# Interface edits in an antibody Fv designed against a Microbulbifer cupin domain-containing protein

The starting design was a 231-residue antibody Fv set against strands and neighbouring loops of a cupin domain-containing protein from Microbulbifer. All structures and outcomes were computed, and none was confirmed by experiment.

Target sequence: MSKHHIMFEHESASTIETVDAPDFTSHENMSGWKARAVEDAGIFMFQFEIDPGAVEYPIHTSDEAWLAYVVSGHGTLYAGDAGENRTEGITYGAGDFITFKPNTPHGWVNGDDKSLILLAKVSHSV

Starting Fv sequence: VH: EVQLVQSGAEVKKPGSSVKVSCKASGYTSNMTAYSWVRQAPGQGLEWMGEIMAILGLTYYAQKFQGRVTITADESTSTAYMELSSLRSEDTAVYYCARSRVFVDEPPYWGQGTLVTVSS VL: NFMLTQPHSVSESPGKTVTISCTRSSGDIGSNPVQWYQQRPGSAPTTVIYRDNKRPSGVPDRFSGSIDSSSNSASLTISGLKTEDEADYYCQSYDSTTGDYVFGGGTKLTVL

Co-folded model of the target and the binder:
């Protein structure tokens, strides 16, 4: 299925190693959400695959900055307040970039199509 | 392999609070989830809640909503569970369990922390 | 919400096979993955089956898990019983109506 190709220098030449990408998996409190992650090159890269009718991703914060790219699908991104209430929403669609600055309340509601969203942050490792 | 080491046993009075720690040692990843489970003497296992720090989400068992607070400190690879308004029936061994979110693997358990609530 | 019901105890001879049931009181057992934990006296639990039928690394293949939709139950089957299998066993699943993980009441396995 999906692959992770790792290209690196060895003795002044390029070497390529290929492994399978991780499978998408689910978590019970995130019904309709599947995810997988790769961490390499100082980046933690996370992919969400979101079904139609998936549960809302509630308003939450992260102390880290995230950059997202909508590969396919659409939905609504909600702003929030400290009480975890929605304040305003904006629709997103394929091709959009989304930046979550640190400590910014936000939530997600998927649209009526399957969505694929890529998210990345600076890795904690190393 | 990741190992979980919990804080030591505690003796508490009714009405007070307890905070139990769970430190992951060895290699850890951003994908960590911590769950808390307790076991009263001679009784079964009871889920209390979980924290998924990477997702910014914390879930509490309905029974403990309002009395339990679960937190994590990613910089020290440590999770915490605080239970307030302690009663004698809160006497139990408190376990943390660690898994990775969105990874197909089983949870691994800490050694347990005995909390005794007595007057 | 639902309960998971296990027999209070089961016993069987070394070398034989035992099956421990875990029956869900409402909603379908197949709606949520079932885990099984082993707890020896004085020890923390360990996972012996997760996601219905998967074995963690290091768990012998004589441990297996299954789902039976017709009886609305999960089962842990231990073949070739050894005295070291003597322990308490708990099933666990997720209750989507409450958002809680639910444990069964536990089964004491005695190997005679």
């Amino acid at each position: 299925m999906s692959k992770h190709h790792i290209m690196f220098e060895h003795e002044s030449a390029s070497t390529i190693e290929t492994v399978d990408a991780p499978d998408f998996t689910s978590h019970e409190n995130m019904s309709g959400w599947k995810a997988r992650a790769v961490e390499d090159a100082g980046i933690f890269m996370f992919q969400f695959e979101i079904d139609p009718g998936a549960v809302e991703y509630p308003i939450h914060t992260s102390d880290e900055a995230w950059l997202a790219y909508v590969v396919s699908g659409h939905g609504t991104l909600y702003a929030g307040d400290a009480g975890e209430n929605r304040t305003e929403g904006i629709t997103y669609g394929a091709g959009d970039f989304i930046t979550f600055k640190p400590n910014t309340p936000h939530g997600w509601v998927n649209g009526d199509d399957k969505s694929l969203i890529l998210l990345a942050k600076v890795s904690h490792s190393v | 392999e990741v190992q979980l080491v919990q804080s030591g046993a505690e003796v508490k009075k009714p009405g007070s609070s307890v905070k139990v720690s769970c430190k992951a040692s060895g290699y850890t990843s951003n994908m960590t989830a911590y769950s808390w489970v307790r076991q009263a003497p001679g009784q079964g296992l009871e889920w209390m809640g979980e924290i998924m720090a990477i997702l910014g989400l914390t879930y509490y068992a309905q029974k403990f909503q309002g009395r339990v607070t679960i937190t994590a400190d990613e910089s020290t690879s440590t999770a915490y569970m605080e239970l307030s308004s302690l009663r004698s029936e809160d006497t139990a061994v408190y376990y943390c369990a660690r898994s990775r979110v969105f990874v197909d693997e089983p949870p691994y358990w800490g050694q347990g922390t005995l909390v005794t609530v007595s007057s | 919400n639902f309960m998971l019901t296990q027999p209070h105890s089961v016993s069987e001879s070394p070398g034989k096979t035992v099956t421990i049931s875990c029956t869900r009181s409402s909603g379908d057992i197949g709606s949520n993955p079932v885990q099984w934990y082993q707890q020896r006296p004085g020890s923390a639990p360990t996972t012996v089956i997760y996601r219905d039928n998967k074995r963690p690394s290091g768990v012998p293949d004589r441990f297996s898990g299954s789902i039976d939709s017709s009886s609305n139950s999960a089962s842990l089957t231990i073949s070739g019983l050894k005295t070291e299998d003597e322990a308490d066993y708990y099933c666990q699943s997720y209750d989507s109506t409450t958002g809680d993980y639910v444990f069964g009441g536990g089964t004491k396995l005695t190997v005679l």

Binder residues carry the prefix H: (heavy chain) or L: (light chain), and target residues carry none. Numbering is sequential along each chain.

The heavy chain supplied most of the interface. H:Met31, H:Ile54, H:Leu55 and H:Phe102 covered a hydrophobic strand surface that included Phe44, Phe46 and Phe48. Beside it, H:Glu50, H:Tyr59 and L:Tyr94 hydrogen-bonded to the polar loop bearing His27, Glu28 and Asn29.

## 1. H:L57I and H:F102L

H:Leu57 in CDR-H2 had touched Met30, Tyr57 and Pro58. H:Phe102 in CDR-H3 had contacted Ser26, His27, Met30, Lys34, Ala35, Phe46 and Phe48, with a backbone hydrogen bond to Thr25. In the H:L57I/H:F102L variant, predicted recognition was far poorer than in the starting design, which was kept. The complex could not be modelled reliably, so neither contacts nor either edit alone could account for the loss.

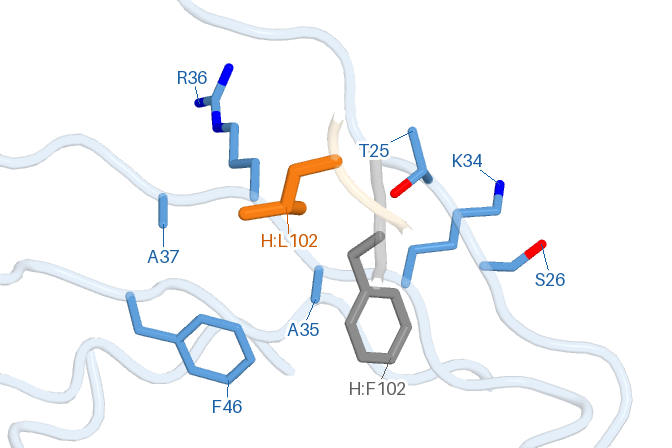
H:F102L, with the old side chain gray, the new one orange, and target residues including Thr25, Ala35 and Phe46 blue. In every panel, a dashed line is a polar contact in that particular model; the text follows the consensus of the predictions, so the two can differ.

## 2. L:Y94H

L:Tyr94 in CDR-L3 had rested against Glu28 and Asn29, hydrogen-bonding to the latter. The net result of L:Y94H was improved predicted binding, and the edit was carried forward. Histidine preserved these contacts, and L:Gly99 gained a backbone hydrogen bond to Asn29. The smaller ring may have let the loops settle closer together.

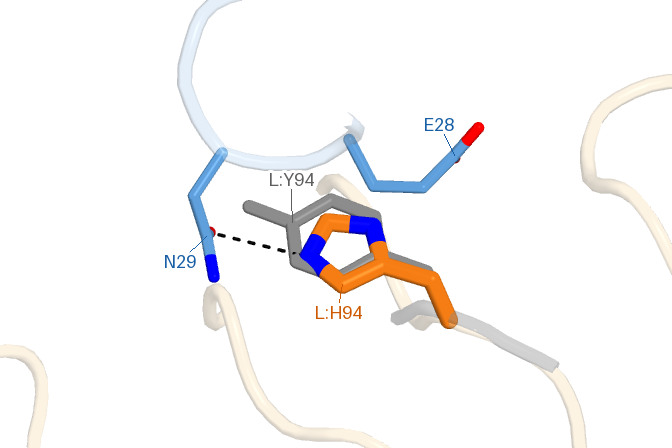
L:Y94H beside target Glu28 and Asn29.

## 3. H:N30L and H:F102M

H:Asn30 in CDR-H1 had touched Phe44 and hydrogen-bonded to Glu39 and Lys121, while H:Phe102 had bridged the polar loop and the strands. Together, H:N30L and H:F102M compromised predicted affinity and were dropped. Leucine met Ala37, Phe44 and Phe46 but lacked the hydrogen bonds, and methionine reached only Thr25. Either loss could have contributed.

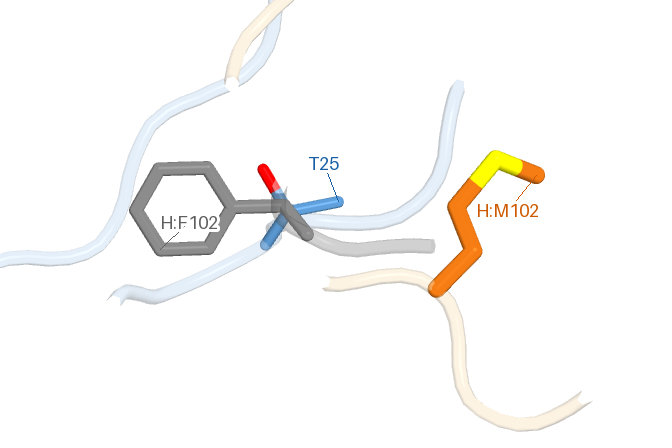
H:F102M near target Thr25, with the old binder superimposed on the new pose.

## 4. H:V103I and L:P33D

H:Val103 in CDR-H3 had made a backbone hydrogen bond to Thr25, and L:Pro33 in CDR-L1 had touched Glu28. With H:V103I and L:P33D, modelled recognition roughly equalled that of the best design so far, which was retained. Isoleucine kept the bond to Thr25. Aspartate gained a backbone hydrogen bond to Glu28 but brought like charges together, effects that may have cancelled.

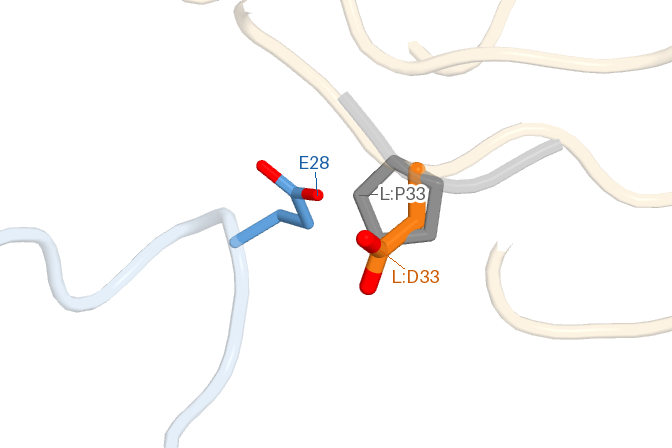
L:P33D beside target Glu28.

## 5. H:A33L and H:P107Y

Neither H:Ala33 in CDR-H1 nor H:Pro107 in CDR-H3 had contacted the target consistently. Overall, H:A33L with H:P107Y improved computed binding, and both were kept. Leucine reached His27, whereas tyrosine made no persistent contact. Added nonpolar surface against the histidine ring was a plausible cause, although the edits were not tested separately.

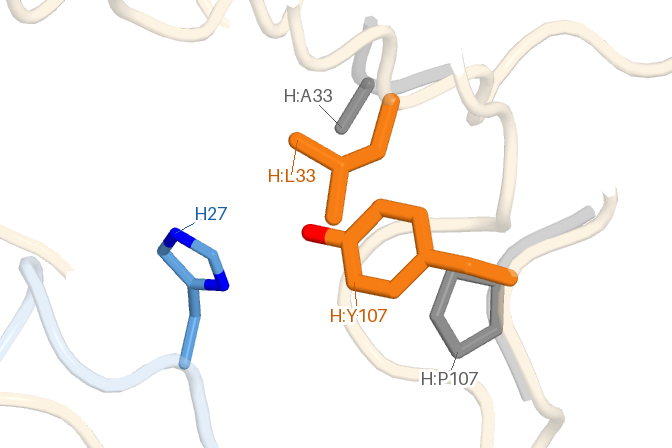
H:A33L and H:P107Y, shown with target His27.

## 6. H:A53V

H:Ala53 in CDR-H2 had no lasting target contact. H:A53V left predicted affinity essentially intact and was not adopted. Valine did not engage the target either, suggesting that this position had room for a little more bulk but no use for it.

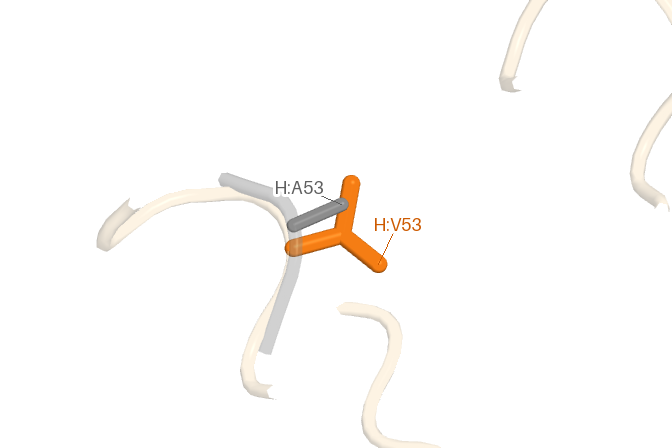
H:A53V, with no target residue near enough to be drawn.

## 7. H:F102N

In the best design so far, H:Phe102 lay against Ser26, His27, Ala35, Phe46 and Phe48 and kept its backbone bond to Thr25. In the H:F102N variant, predicted recognition was far poorer, and the edit was rejected. Asparagine only grazed Thr25 and Ala37, the binder shifted, and H:Asn30 lost its bonds to Glu39 and Lys121. A small polar amide probably could not fill the hydrophobic space left by the ring.

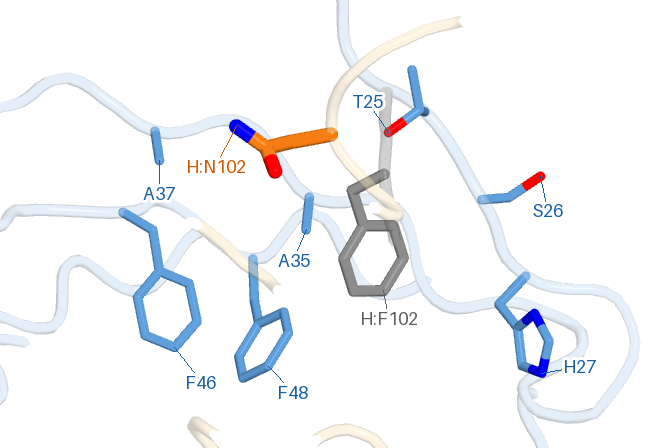
H:F102N with target residues including Thr25, Ala37, Phe46 and Phe48.

## 8. H:L55Y and H:F102I

H:Leu55 in CDR-H2 had touched Phe46 and Tyr57, with a backbone hydrogen bond to the latter, and H:Phe102 had spanned loop and strands. The combined effect of H:L55Y and H:F102I was poorer predicted binding, and neither was kept. Tyrosine added Met30 and Phe48 to the leucine's contacts. Isoleucine held the Thr25 bond and lay along Ala35, Arg36, Ala37 and Phe46, but lost Ser26, His27 and Phe48. A branched side chain may have substituted poorly for a flat ring, though the tyrosine's share was unresolved.

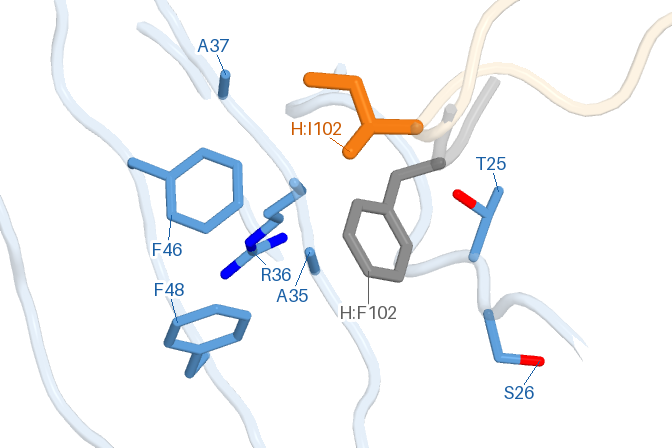
H:F102I with target residues including Thr25, Ala35, Arg36, Ala37 and Phe46.

## 9. H:Y59N

H:Tyr59 in CDR-H2 had leaned on Asn29 and hydrogen-bonded to its backbone. H:Y59N weakened modelled affinity and was discarded. Asparagine still touched Asn29 but was probably too short to make the bond. H:Leu55 also lost its Phe46 contact and its backbone bond to Tyr57, and gains elsewhere apparently did not compensate.

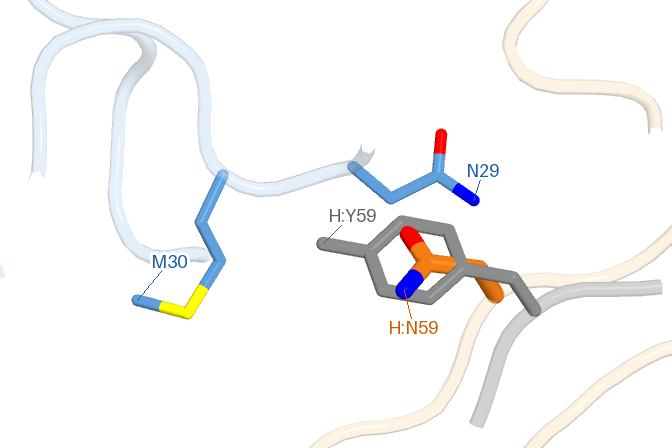
H:Y59N beside target Asn29 and Met30.

## 10. H:F102H

The ring of H:Phe102 had reached from Ser26 and His27 to Ala35, Phe46 and Phe48. With H:F102H, computed recognition fell far below that of the best design so far, so phenylalanine stayed. Histidine made only marginal contact with Thr25, and H:Asn30, H:Met31 and H:Ile54 each gave up part of their hold. Aromaticity alone seemed insufficient, pointing to a need for size and hydrophobicity as well.

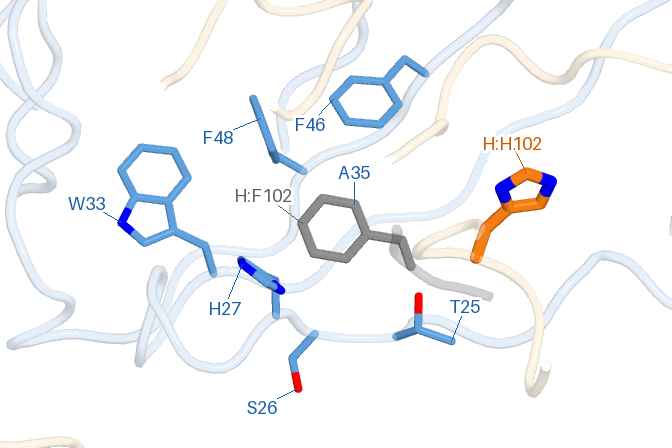
H:F102H with target residues including Thr25, His27, Phe46 and Phe48.

## 11. H:E50Q and H:I54Y

In CDR-H2, H:Glu50 had hydrogen-bonded to His27 and Asn29, and H:Ile54 had nestled against Phe44, Phe46 and Trp66. Taken together, H:E50Q and H:I54Y gave much poorer predicted binding and were set aside. Glutamine bonded only to Asn29, tyrosine lay against Lys121 and His124, and H:Leu33 lost His27. A looser hold on His27, withdrawal from the aromatic patch, or both may have been responsible.

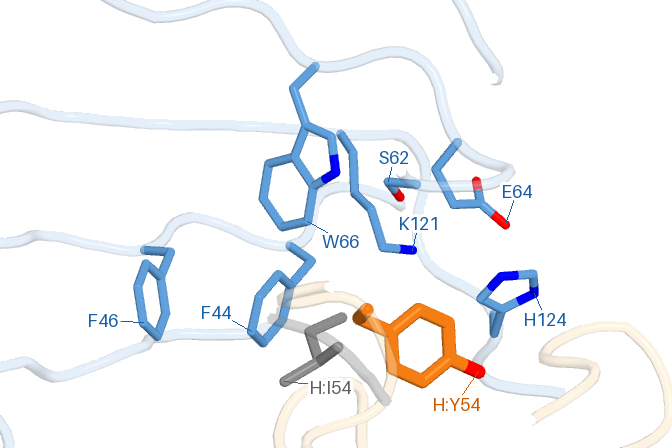
H:I54Y with target residues including Phe44, Trp66, Lys121 and His124.

## 12. L:H94K

L:His94 had contacted Glu28 and Asn29, hydrogen-bonding to both in this comparison. L:H94K severely compromised predicted affinity, and histidine was retained. Lysine still touched both residues but bonded only to Asn29, despite a charge complementary to Glu28. The L:Gly99 bond to Asn29 disappeared, as did the contacts of L:Tyr101 with Glu28 and H:Leu33 with His27. A flexible chain probably supported its surroundings less well than a ring.

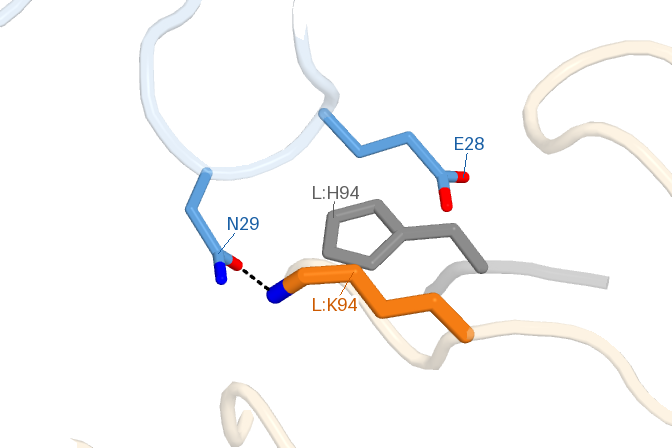
L:H94K beside target Glu28 and Asn29.

## 13. H:M52P

H:Met52 in CDR-H2 had rested on His27. In the H:M52P variant, predicted recognition improved over the best design so far, and the edit was carried forward. Proline only brushed His27, while H:Leu55 lost Phe46 and H:Leu57 lost Met30, so the contacts did not explain the gain. Proline may have stiffened the loop in a suitable conformation.

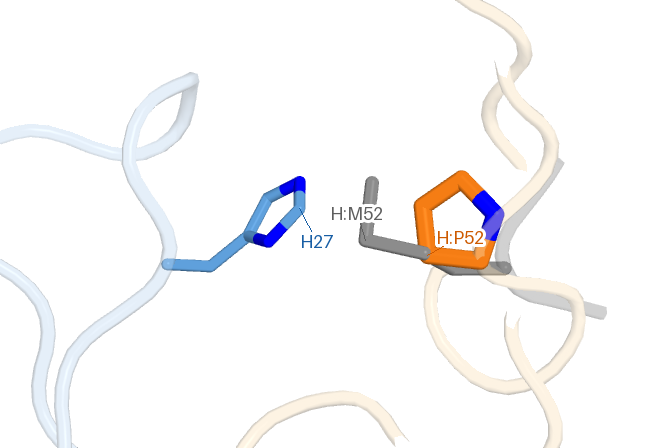
H:M52P near target His27.

## 14. H:D104P

H:Asp104 in CDR-H3 had made no stable target contact. On balance, H:D104P left computed binding about the same and was not kept. Proline touched Thr25 and L:His94 gained a hydrogen bond to Glu28, but these additions brought no evident benefit.

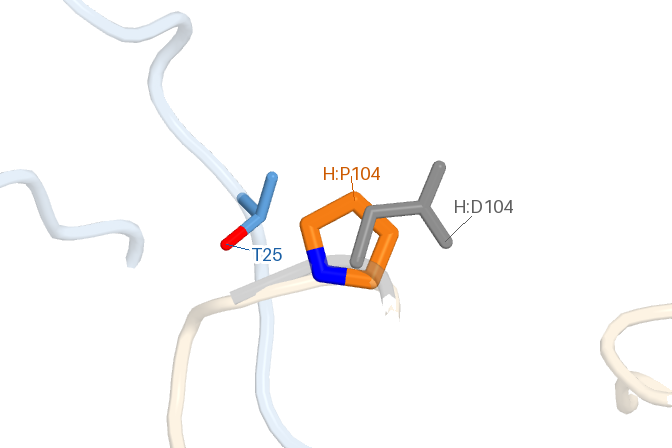
H:D104P near target Thr25.

## 15. L:P33Y

L:Pro33 in CDR-L1 had lain against Glu28. L:P33Y had little effect on predicted affinity, and proline remained. Tyrosine kept the contact and added a backbone hydrogen bond, while L:Tyr101 lost touch with Glu28. One interaction may simply have replaced another.

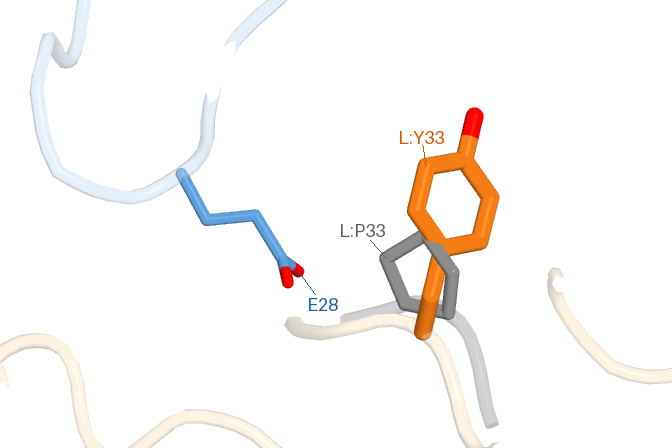
L:P33Y beside target Glu28.

## 16. L:N32H and L:H94F

L:Asn32 in CDR-L1 had hydrogen-bonded to Glu28, and L:His94 had touched Glu28 and bonded to Asn29. With L:N32H and L:H94F, modelled recognition was comparable to that of the best design so far, which stood. L:His32 kept the bond and also lay against Glu28, while L:Phe94 touched Glu28 and Asn29 without bonding. A compact ring may have mattered more there than the hydrogen bond, unless the edits offset each other.

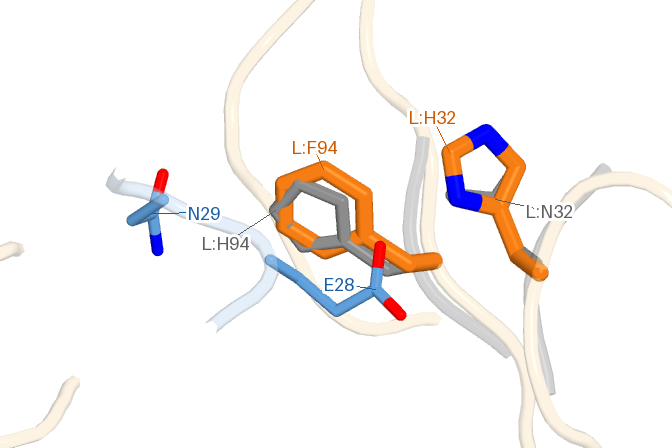
L:H94F and L:N32H beside target Glu28 and Asn29.

## Final design and target preferences

The best design overall carried H:A33L, H:M52P, H:P107Y and L:Y94H. Its interface was modelled with confidence, and its predicted binding was far better than that of the starting design.

Final Fv sequence: VH: EVQLVQSGAEVKKPGSSVKVSCKASGYTSNMTLYSWVRQAPGQGLEWMGEIPAILGLTYYAQKFQGRVTITADESTSTAYMELSSLRSEDTAVYYCARSRVFVDEPYYWGQGTLVTVSS VL: NFMLTQPHSVSESPGKTVTISCTRSSGDIGSNPVQWYQQRPGSAPTTVIYRDNKRPSGVPDRFSGSIDSSSNSASLTISGLKTEDEADYYCQSHDSTTGDYVFGGGTKLTVL

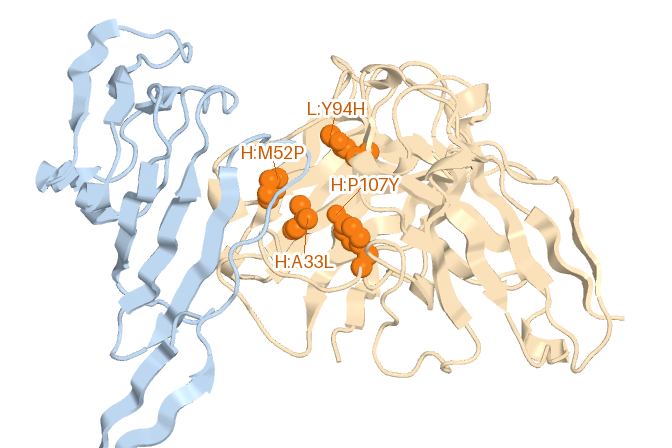
The whole final complex, with the target pale blue, the binder pale orange, and side chains differing from the start as orange spheres.

On the strand surface, the predictions favored hydrophobic side chains, above all a large nonpolar ring at H:Phe102, between the polar loop and Phe46 and Phe48. Every variant replacing it fared worse, although only asparagine and histidine were tested alone. H:Met31, H:Ile54 and H:Leu55 completed this cover, with H:Asn30 bonding to Glu39 and Lys121 at its edge.

At the His27–Asn29 loop, the favored arrangement combined hydrogen bonds from H:Glu50 and the long H:Tyr59 side chain with a compact ring at L:His94 and nonpolar contact from H:Leu33. H:Pro52 was preferred to methionine, whereas H:Ala53, H:Val103, H:Asp104 and L:Pro33 tolerated the edits tried. The predictions argued against smaller polar replacements for H:Phe102, shortening H:Tyr59, and exchanging L:His94 for lysine, even with an acidic target residue close by.